The starting design was a nanobody of 118 residues directed at a DRBM domain-containing protein from Pentapetalae. All structures and changes in binding described here came from computational modelling of the interface, and none was measured.

Target sequence: MFKSNLQNFCQSKSWLLPKYSTTKEGYDHCPLFKASVIVNGATYNTPYFSKSSKDAQNLVAELALEHLTEWRMFG

Starting nanobody sequence: QVQLVEYGGGSVQAGGYLRLSCVASGSISSLYGTGWYRQAPGKERELVASIMRSGLTAYADSVKGRFTISRDNAKNTVYLQMNSLKPEDTAVYYCAAGESRGSKTLYWGQGTQVTVSS

The predicted pose of the binder on its target:
């Protein structure tokens, strides 16, 4: 859901589509994940680990969209 | 109202490091977000890094992997650790804060000069 919302937001701005990456940490049988997403020349990073790559990407999409829609450079 | 004061600017040679600090007049944990922007002569002010109340961090692609933003709520301070500095990083660096979600107004510090010589 949030990945689709972020994609739609980028399309509404005529920006390139979001590009995700995931970092796996821990052992292969007990992995933890962080994700990043590149949007319009900036990279957004999850604040904490998720138990799956999918959850990490959904989290970073949610938080990046919040940043892009709620954080303003000027009033 | 929020007042922000930057510290830690200066001159270093390329490949060097600096750590900027931004001290806020109120509780930083109550702010929706904080960040660092920079402006070089003849260029627009640009986002360098931000850290939101959620813990989300954002970095401009030009500084990713070299700069790290962090905060210390007990000291009401936001930090920017700048490693592997390049002459292109030369600018006035500004601390910024957003007071609440949906706020159209950012509060700005006075700025601190960072100069990186080759």
């Amino acid at each position: 859901m949030f990945k689709s919302n972020l994609q739609n937001f980028c399309q509404s701005k005529s920006w390139l589509l979001p590009k995700y990456s995931t970092t796996k940490e821990g052992y292969d049988h007990c992995p933890l994940f962080k994700a990043s997403v590149i949007v319009n020349g900036a990279t957004y990073n999850t604040p904490y680990f998720s138990k799956s790559s999918k959850d990490a990407q959904n989290l970073v999409a949610e938080l990046a969209l919040e940043h892009l829609t709620e954080w303003r450079m000027f009033g | 109202q929020v007042q922000l004061v930057e510290y830690g600017g200066g001159s270093v040679q390329a490949g060097g490091y600096l750590r900027l600090s931004c001290v806020a007049s109120g509780s930083i944990s109550s702010l929706y977000g904080t960040g660092w922007y920079r402006q070089a002569p003849g260029k627009e002010r640009e986002l360098v890094a931000s850290i939101m109340r959620s813990g989300l961090t954002a970095y401009a692609d030009s500084v990713k992997g070299r700069f790290t933003i962090s905060r210390d709520n007990a000291k009401n301070t936001v930090y920017l650790q700048m490693n592997s500095l390049k002459p292109e990083d030369t600018a006035v660096y500004y601390c910024a804060a957003g007071e609440s979600r949906g706020s159209k107004t950012l509060y700005w510090g006075q700025g601190t000069q960072v100069t990186v010589s080759s």

Residues are numbered sequentially along each chain, without an antibody numbering scheme. The binder's CDR2 and adjoining framework ran alongside a target strand, with T57, Y59 and D61 making backbone hydrogen bonds to the target's N45, T43 and G41. The binder's S50, M52 and L56 met H67 on a target helix, while its Y32 and R101 lay against that helix's E66 and E70. The binder's Y37 and L106 reached the target's tail around W71 and M73. Each variant was compared with the parent sequence, meaning the best design available at the time.

## Variant 1: S50G/T57S

This variant changed two CDR2 residues: S50, which hydrogen-bonded to the target's H67, and T57, which bonded to its N45 through both backbone and side chain. Once S50G/T57S was made, the predicted interaction was severely undermined. The model could not place the binder reliably. Losing the S50 hydroxyl or threonine's preference for an extended backbone might have contributed, but the two could not be separated.

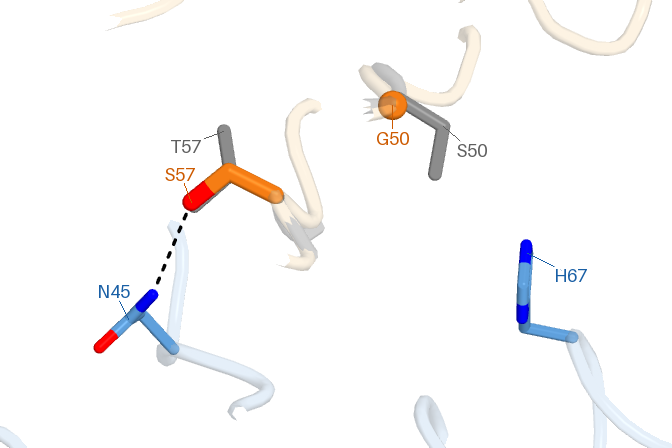
The binder changes S50G/T57S, with old side chains in gray, new ones in orange and the target's N45 and H67 in blue. Only one of the repeated predictions is pictured each time, with dashes for its possible hydrogen bonds; a bond that most other predictions lack is treated as absent in the text.

## Variant 2: L31F/G33A

In CDR1, L31F replaced a residue with no consistent target contact, and G33A replaced one that only grazed the target's W71. In this variant, predicted recognition of the target was poorer. F31 likewise found no lasting partner. The binder's A33 and Y37 now rested against W71, while its M52 exchanged that ring for the target's E66. Crowding around the tryptophan was plausible, although neither change could be singled out here.

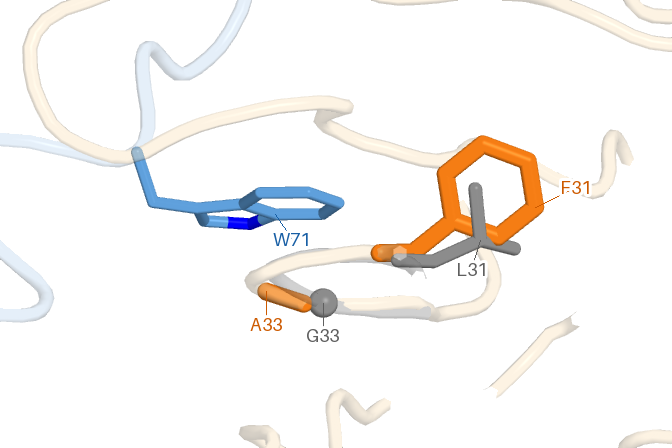
The binder changes L31F/G33A near the target's W71.

## Variant 3: L56M

L56M altered a CDR2 leucine nestled among the target's Y44, L63 and H67, where strand met helix. The variant's computed affinity decreased. Methionine reached the same partners, so the contacts alone did not explain the result. Leucine's branched end may have filled this largely hydrophobic site better than a flexible, linear chain.

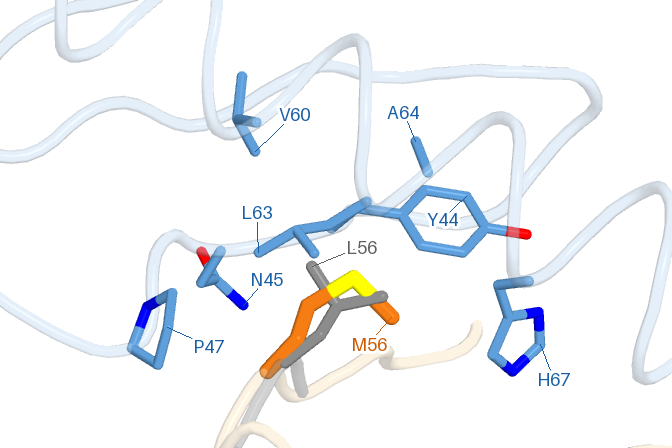
The binder change L56M among target residues including Y44, L63 and H67.

## Variant 4: T34F

T34F put an aromatic ring at a CDR1 position that only brushed the target's W71. The variant was expected to bind more weakly than the parent sequence. F34 remained just as marginal to the interface, and the contacts offered no explanation. The ring may have been awkward to accommodate within the nanobody itself.

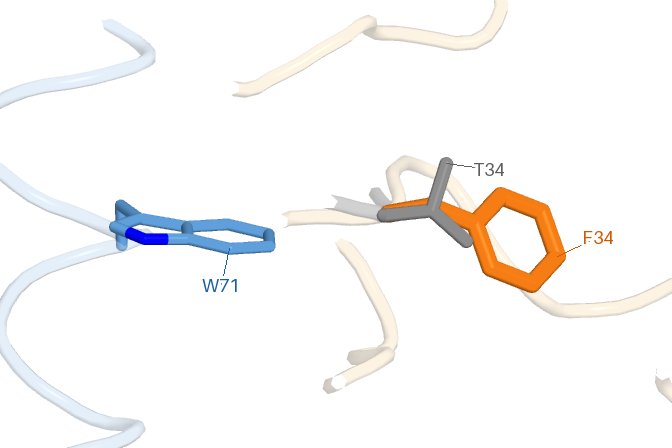
The binder change T34F and the target's W71.

## Variant 5: R101H

R101H replaced the CDR3 arginine that lay against the target's E66 and E70 and formed a salt bridge with E66. With this change, the binder was predicted to hold the target more loosely. H101 merely skimmed E70, and a new contact between the binder's L47 and the target's M73 did not compensate. Histidine, shorter and mostly uncharged, was probably a poorer match for this acidic face.

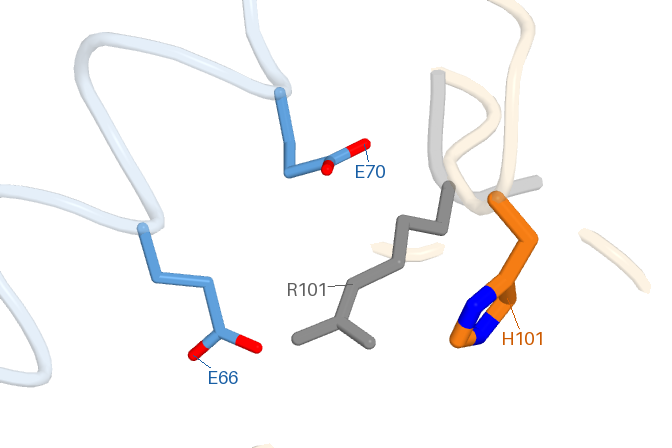
The binder change R101H beside the target's E66 and E70.

## Variant 6: A58L

A58L enlarged a CDR2 alanine that sat against the target's Y44. The change greatly weakened the modelled interaction. No trustworthy bound arrangement emerged, leaving no new contacts to examine. Leucine's forked side chain may have fitted badly between the binder's paired strand and the tyrosine.

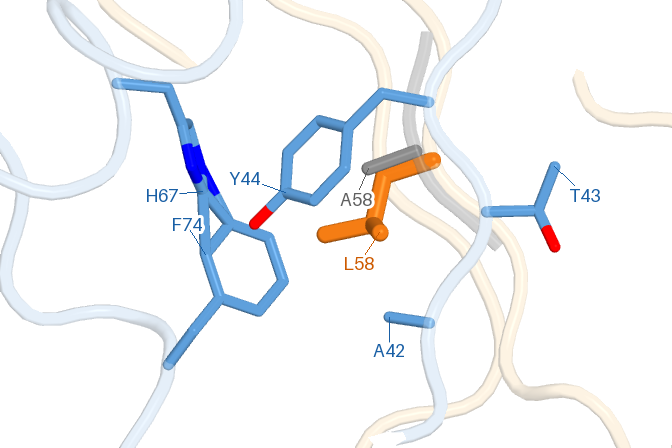
The binder change A58L with the target's Y44 and nearby residues, including T43 and H67.

## Variant 7: T57Y

T57Y replaced the CDR2 threonine whose backbone and side chain both bonded to the target's N45. Once it was made, the predicted interaction was strengthened, and the variant became the parent sequence.

Y57 kept the backbone pairing, bonded further to N45 through its own main chain, and lay against the target's N45 and T46. The backbone of the binder's S54 also gained a hydrogen bond to the target's Y48, although the binder's Y37 lost its bond to W71. The broad ring probably helped by covering more of the target strand without disturbing the pairing.

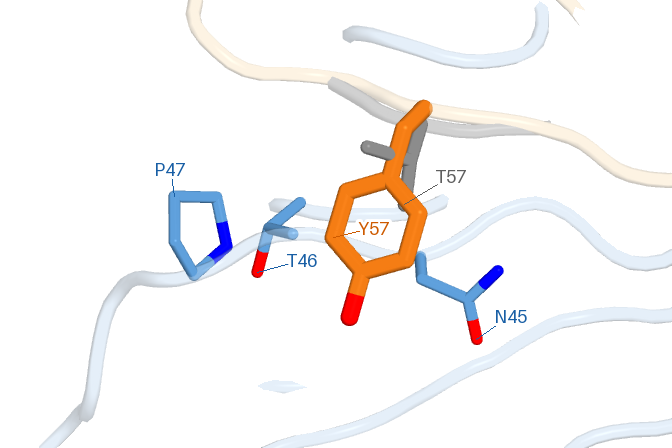
The binder change T57Y alongside the target's N45, T46 and P47.

## Variant 8: A58M

A58M returned to the binder's alanine against the target's Y44. In this variant, predicted recognition was better, and the change was carried forward with T57Y.

M58 reached the target's H67 as well as Y44. The binder's Y37 recovered its bond to W71, and its L47 and R101 met the target's M73 and E70, respectively. An unbranched chain could presumably bend into a space that leucine could not, although leucine had been tested before Y57 was present.

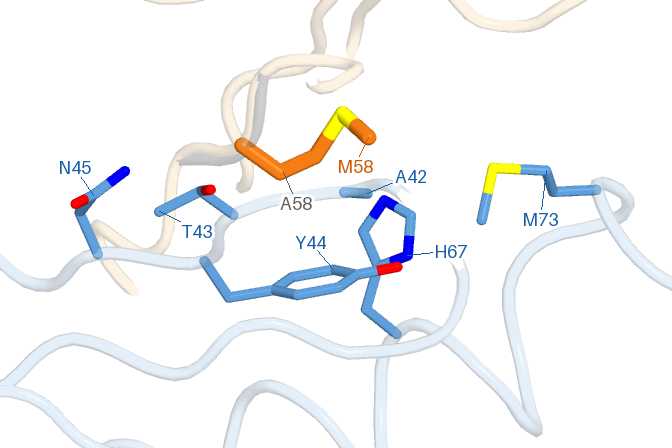
The binder change A58M among target residues including A42, Y44 and H67.

## Variant 9: S54D

S54D introduced a negative charge at the CDR2 serine whose backbone bonded to the target's Y48. Computed affinity decreased. The backbone bond survived, but D54 sat close to the target's E66, and the binder's Y32 lost contact with that glutamate. Repulsion between the carboxylates was a likely contributor, perhaps along with the loss of serine itself.

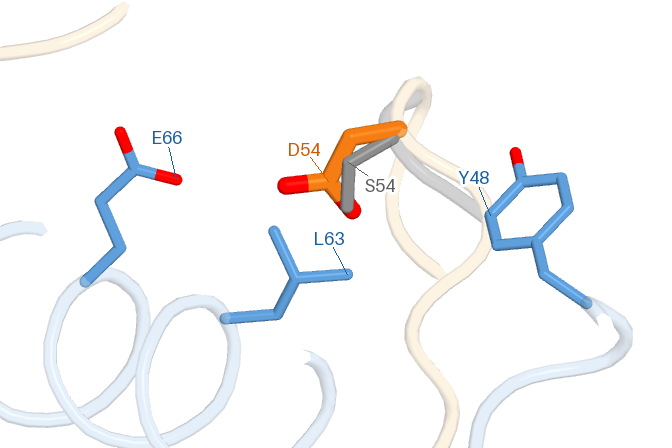
The binder change S54D near the target's Y48, L63 and E66.

## Variant 10: G33A

G33A was now tested alone, adding a methyl group to the CDR1 glycine at the fringe of the target's W71. Binding was expected to be weaker than in the parent sequence. As in the earlier double change, A33 met W71 and the binder's M52 lost it; the binder's Y32 also left the target's E70. The repetition suggested that the methyl group displaced a more useful contact.

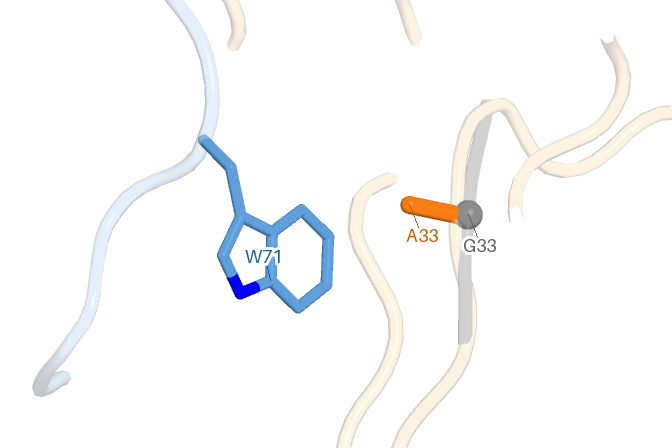
The binder change G33A next to the target's W71.

## Variant 11: G35F

G35F enlarged another CDR1 glycine that scarcely reached the target's W71. The binder was predicted to bind about as before, and the parent sequence was retained. F35 settled against W71, and the binder's S54 and M58 gained the target's L63 and A42. However, its D61 left A42 and its K104 lost a backbone bond to the target's R72. The position apparently had room for a ring, with gains and losses roughly balancing.

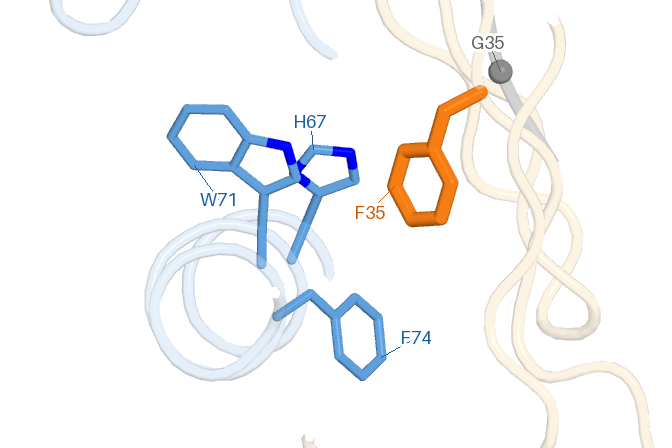
The binder change G35F with the target's H67, W71 and F74.

## Variant 12: S54A

S54A removed the hydroxyl from the CDR2 residue that bonded through its backbone to the target's Y48. The change sharply weakened the predicted interaction. That bond persisted, while the binder's L47 and K104 lost their contacts with the target's M73 and R72. These distant losses did not readily explain so large an effect. Since aspartate had also fared poorly, the serine hydroxyl may have helped to shape the CDR2 turn.

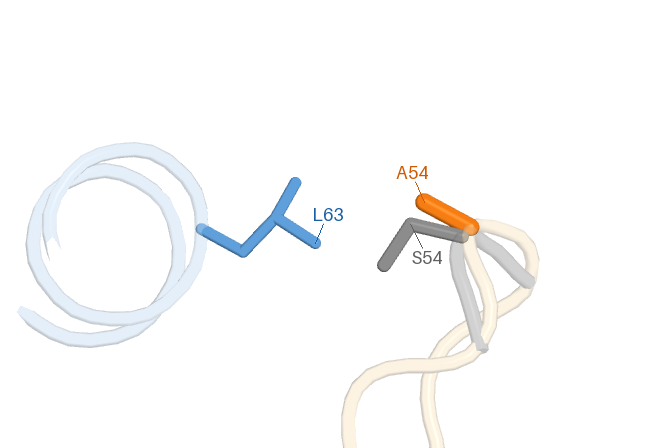
The binder change S54A beside the target's L63.

## Variant 13: G35V/G98R

G35V/G98R replaced two glycines, in CDR1 and CDR3, each at the margin of the target's W71. Once both changes were made, the modelled interaction was strengthened, and this variant became the parent sequence.

V35 and R98 both pressed against W71, and R98 hydrogen-bonded to the backbone of the target's E70. The binder's framework also engaged more of the target's tail: R45 and L47 paired through their backbones with G75 and M73, and E46 touched F74. Hydrogen bonds from the binder's Y37 to W71 and D61 to T43 were lost. Enclosing the tryptophan may have settled the tail against the framework, but neither change could be credited alone.

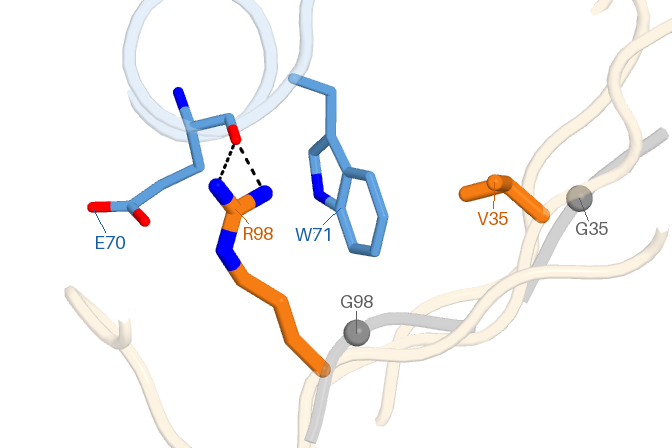
The binder changes G35V/G98R around the target's E70 and W71.

## Variant 14: R98F

R98F replaced the new CDR3 arginine, which contacted the target's W71 and bonded to the E70 backbone. Predicted recognition was far poorer. F98 still met W71 but could not form the hydrogen bond, and the binder's Y37, R45 and E46 lost links to the target's R72, G75 and F74. Contact with the ring therefore seemed insufficient, and arginine's polar tip probably helped to anchor the end of the helix.

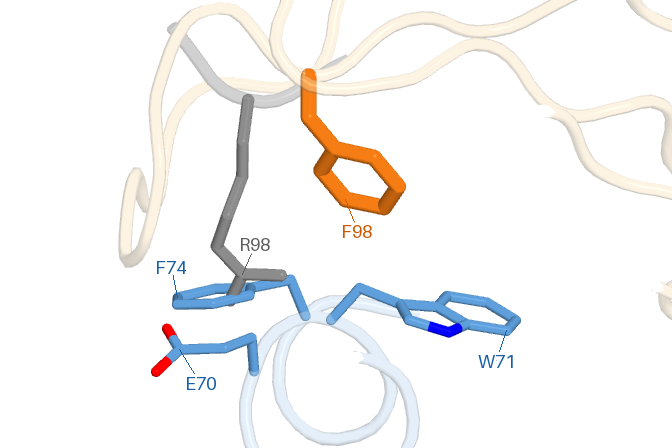
The binder change R98F near the target's E70, W71 and F74.

## Variant 15: M52G

M52G removed the CDR2 side chain that spanned the target's H67 and W71. Computed affinity fell steeply. G52 made no lasting contact, and the binder's R45 and S54 lost the target's G75 and L63. The change probably left a cavity between the two rings and made CDR2 more flexible.

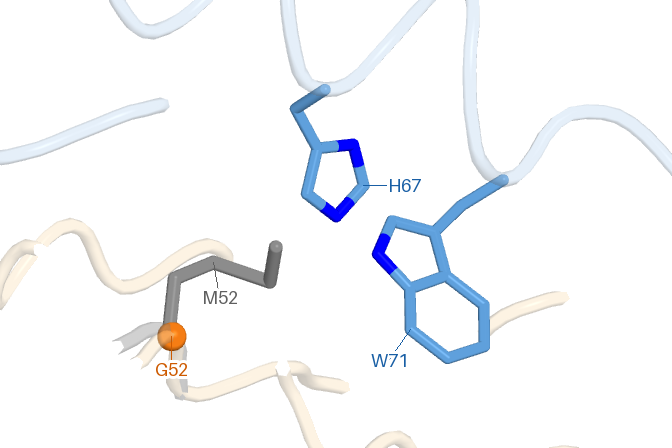
The binder change M52G with the target's H67 and W71.

## Variant 16: Y32V

Y32V shortened the CDR1 tyrosine that lay against the target's E66 and E70 and, in this parent sequence, hydrogen-bonded to E66. Binding was expected to be on par with the parent sequence, which was kept. V32 had no consistent partner, the binder's R101 lost its salt bridge to E66, and its G102 lost a backbone bond to E70. These polar contacts apparently added little by this stage, perhaps because water could replace them.

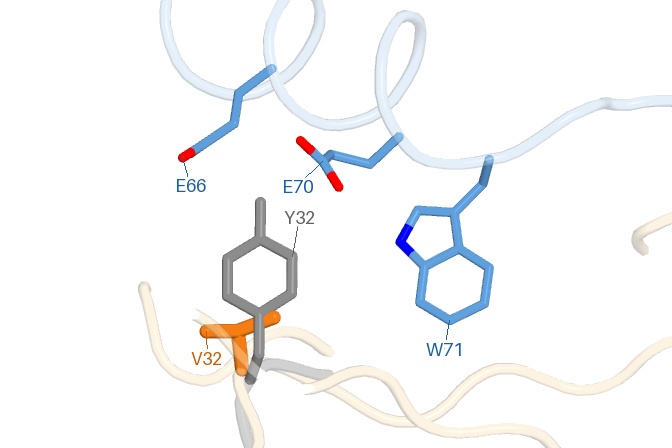
The binder change Y32V near the target's E66, E70 and W71.

## Variant 17: Y32G

Y32G removed the same binder side chain from the target's E66 and E70 altogether. The binder was predicted to bind much as before, so the parent sequence stood. G32 made no sustained contact, while the binder's Y37 and A96 met the target's W71 and its D61 regained a bond to T43. The tyrosine again appeared dispensable, possibly helped by these adjustments.

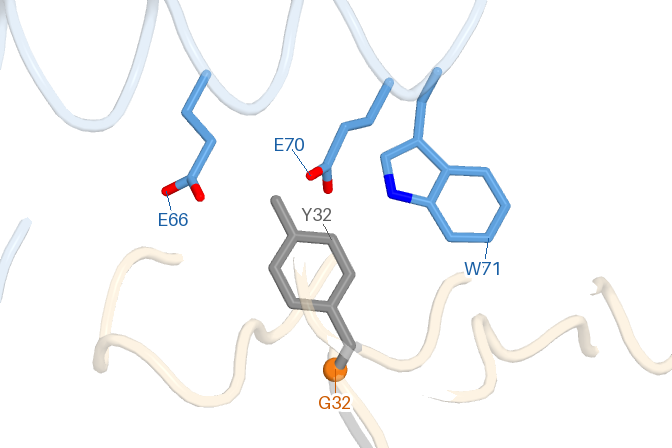
The binder change Y32G with the target's E66, E70 and W71.

## Variant 18: L56V

L56V shortened the CDR2 leucine lodged among the target's Y44, L63 and H67. The change markedly weakened the computed interaction. V56 reached only L63, and the binder's S54 lost contact with that residue. Valine was probably too short to bridge strand and helix. Together with the methionine result, this suggested that the site needed both leucine's reach and its shape.

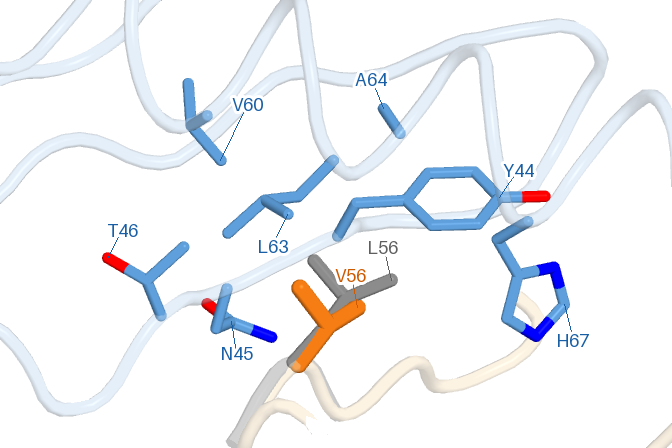
The binder change L56V among target residues including Y44, L63 and H67.

## Variant 19: Y32L

Y32L placed an aliphatic side chain where the binder's tyrosine met the target's E66 and E70. The predicted interaction was essentially preserved, and the change was not carried forward. L32 touched only E70, which also formed a salt bridge with the binder's R98. As with valine and glycine, the result suggested a tolerant position.

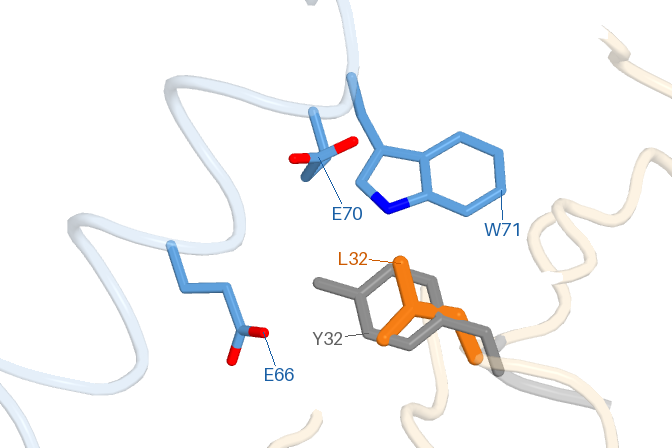
The binder change Y32L beside the target's E66, E70 and W71.

## The resulting design

The best design overall was variant 13, carrying G35V/T57Y/A58M/G98R. It was predicted to bind far better than the starting design, and its interface was modelled with confidence.

Final nanobody sequence: QVQLVEYGGGSVQAGGYLRLSCVASGSISSLYGTVWYRQAPGKERELVASIMRSGLYMYADSVKGRFTISRDNAKNTVYLQMNSLKPEDTAVYYCAARESRGSKTLYWGQGTQVTVSS

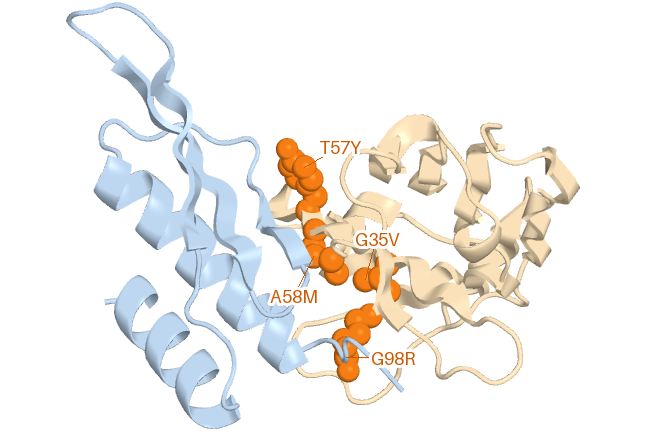
The whole final complex, with the target in pale blue, the binder in pale orange and the side chains that differ from the start as orange spheres.

## What the target asked of a binder

The predictions favored a binder that paired its backbone with the target's G41, T43 and N45 and filled the adjoining space between strand and helix. On the binder, this meant tyrosine at 57 to cover the target strand, flexible methionine at 58 against Y44, and leucine at 56 among Y44, L63 and H67. Serine was preferred at 54, for reasons the contacts left unclear.

Around the target's W71, the predictions favored methionine at binder position 52, glycine at 33, and valine at 35 together with arginine at 98, which could both lie against the ring and bond to the E70 backbone. This arrangement accompanied pairing of the binder's framework with the target's tail. Arginine was preferred to histidine at 101, facing the target's glutamates, whereas position 32 accepted every replacement tried.

The predictions argued against shrinking the binder's M52 or L56, placing leucine at 58, adding negative charge near the target's E66, or putting phenylalanine at 34 or 98. Added bulk was favored only where it appeared to extend the interface without displacing an important neighboring contact.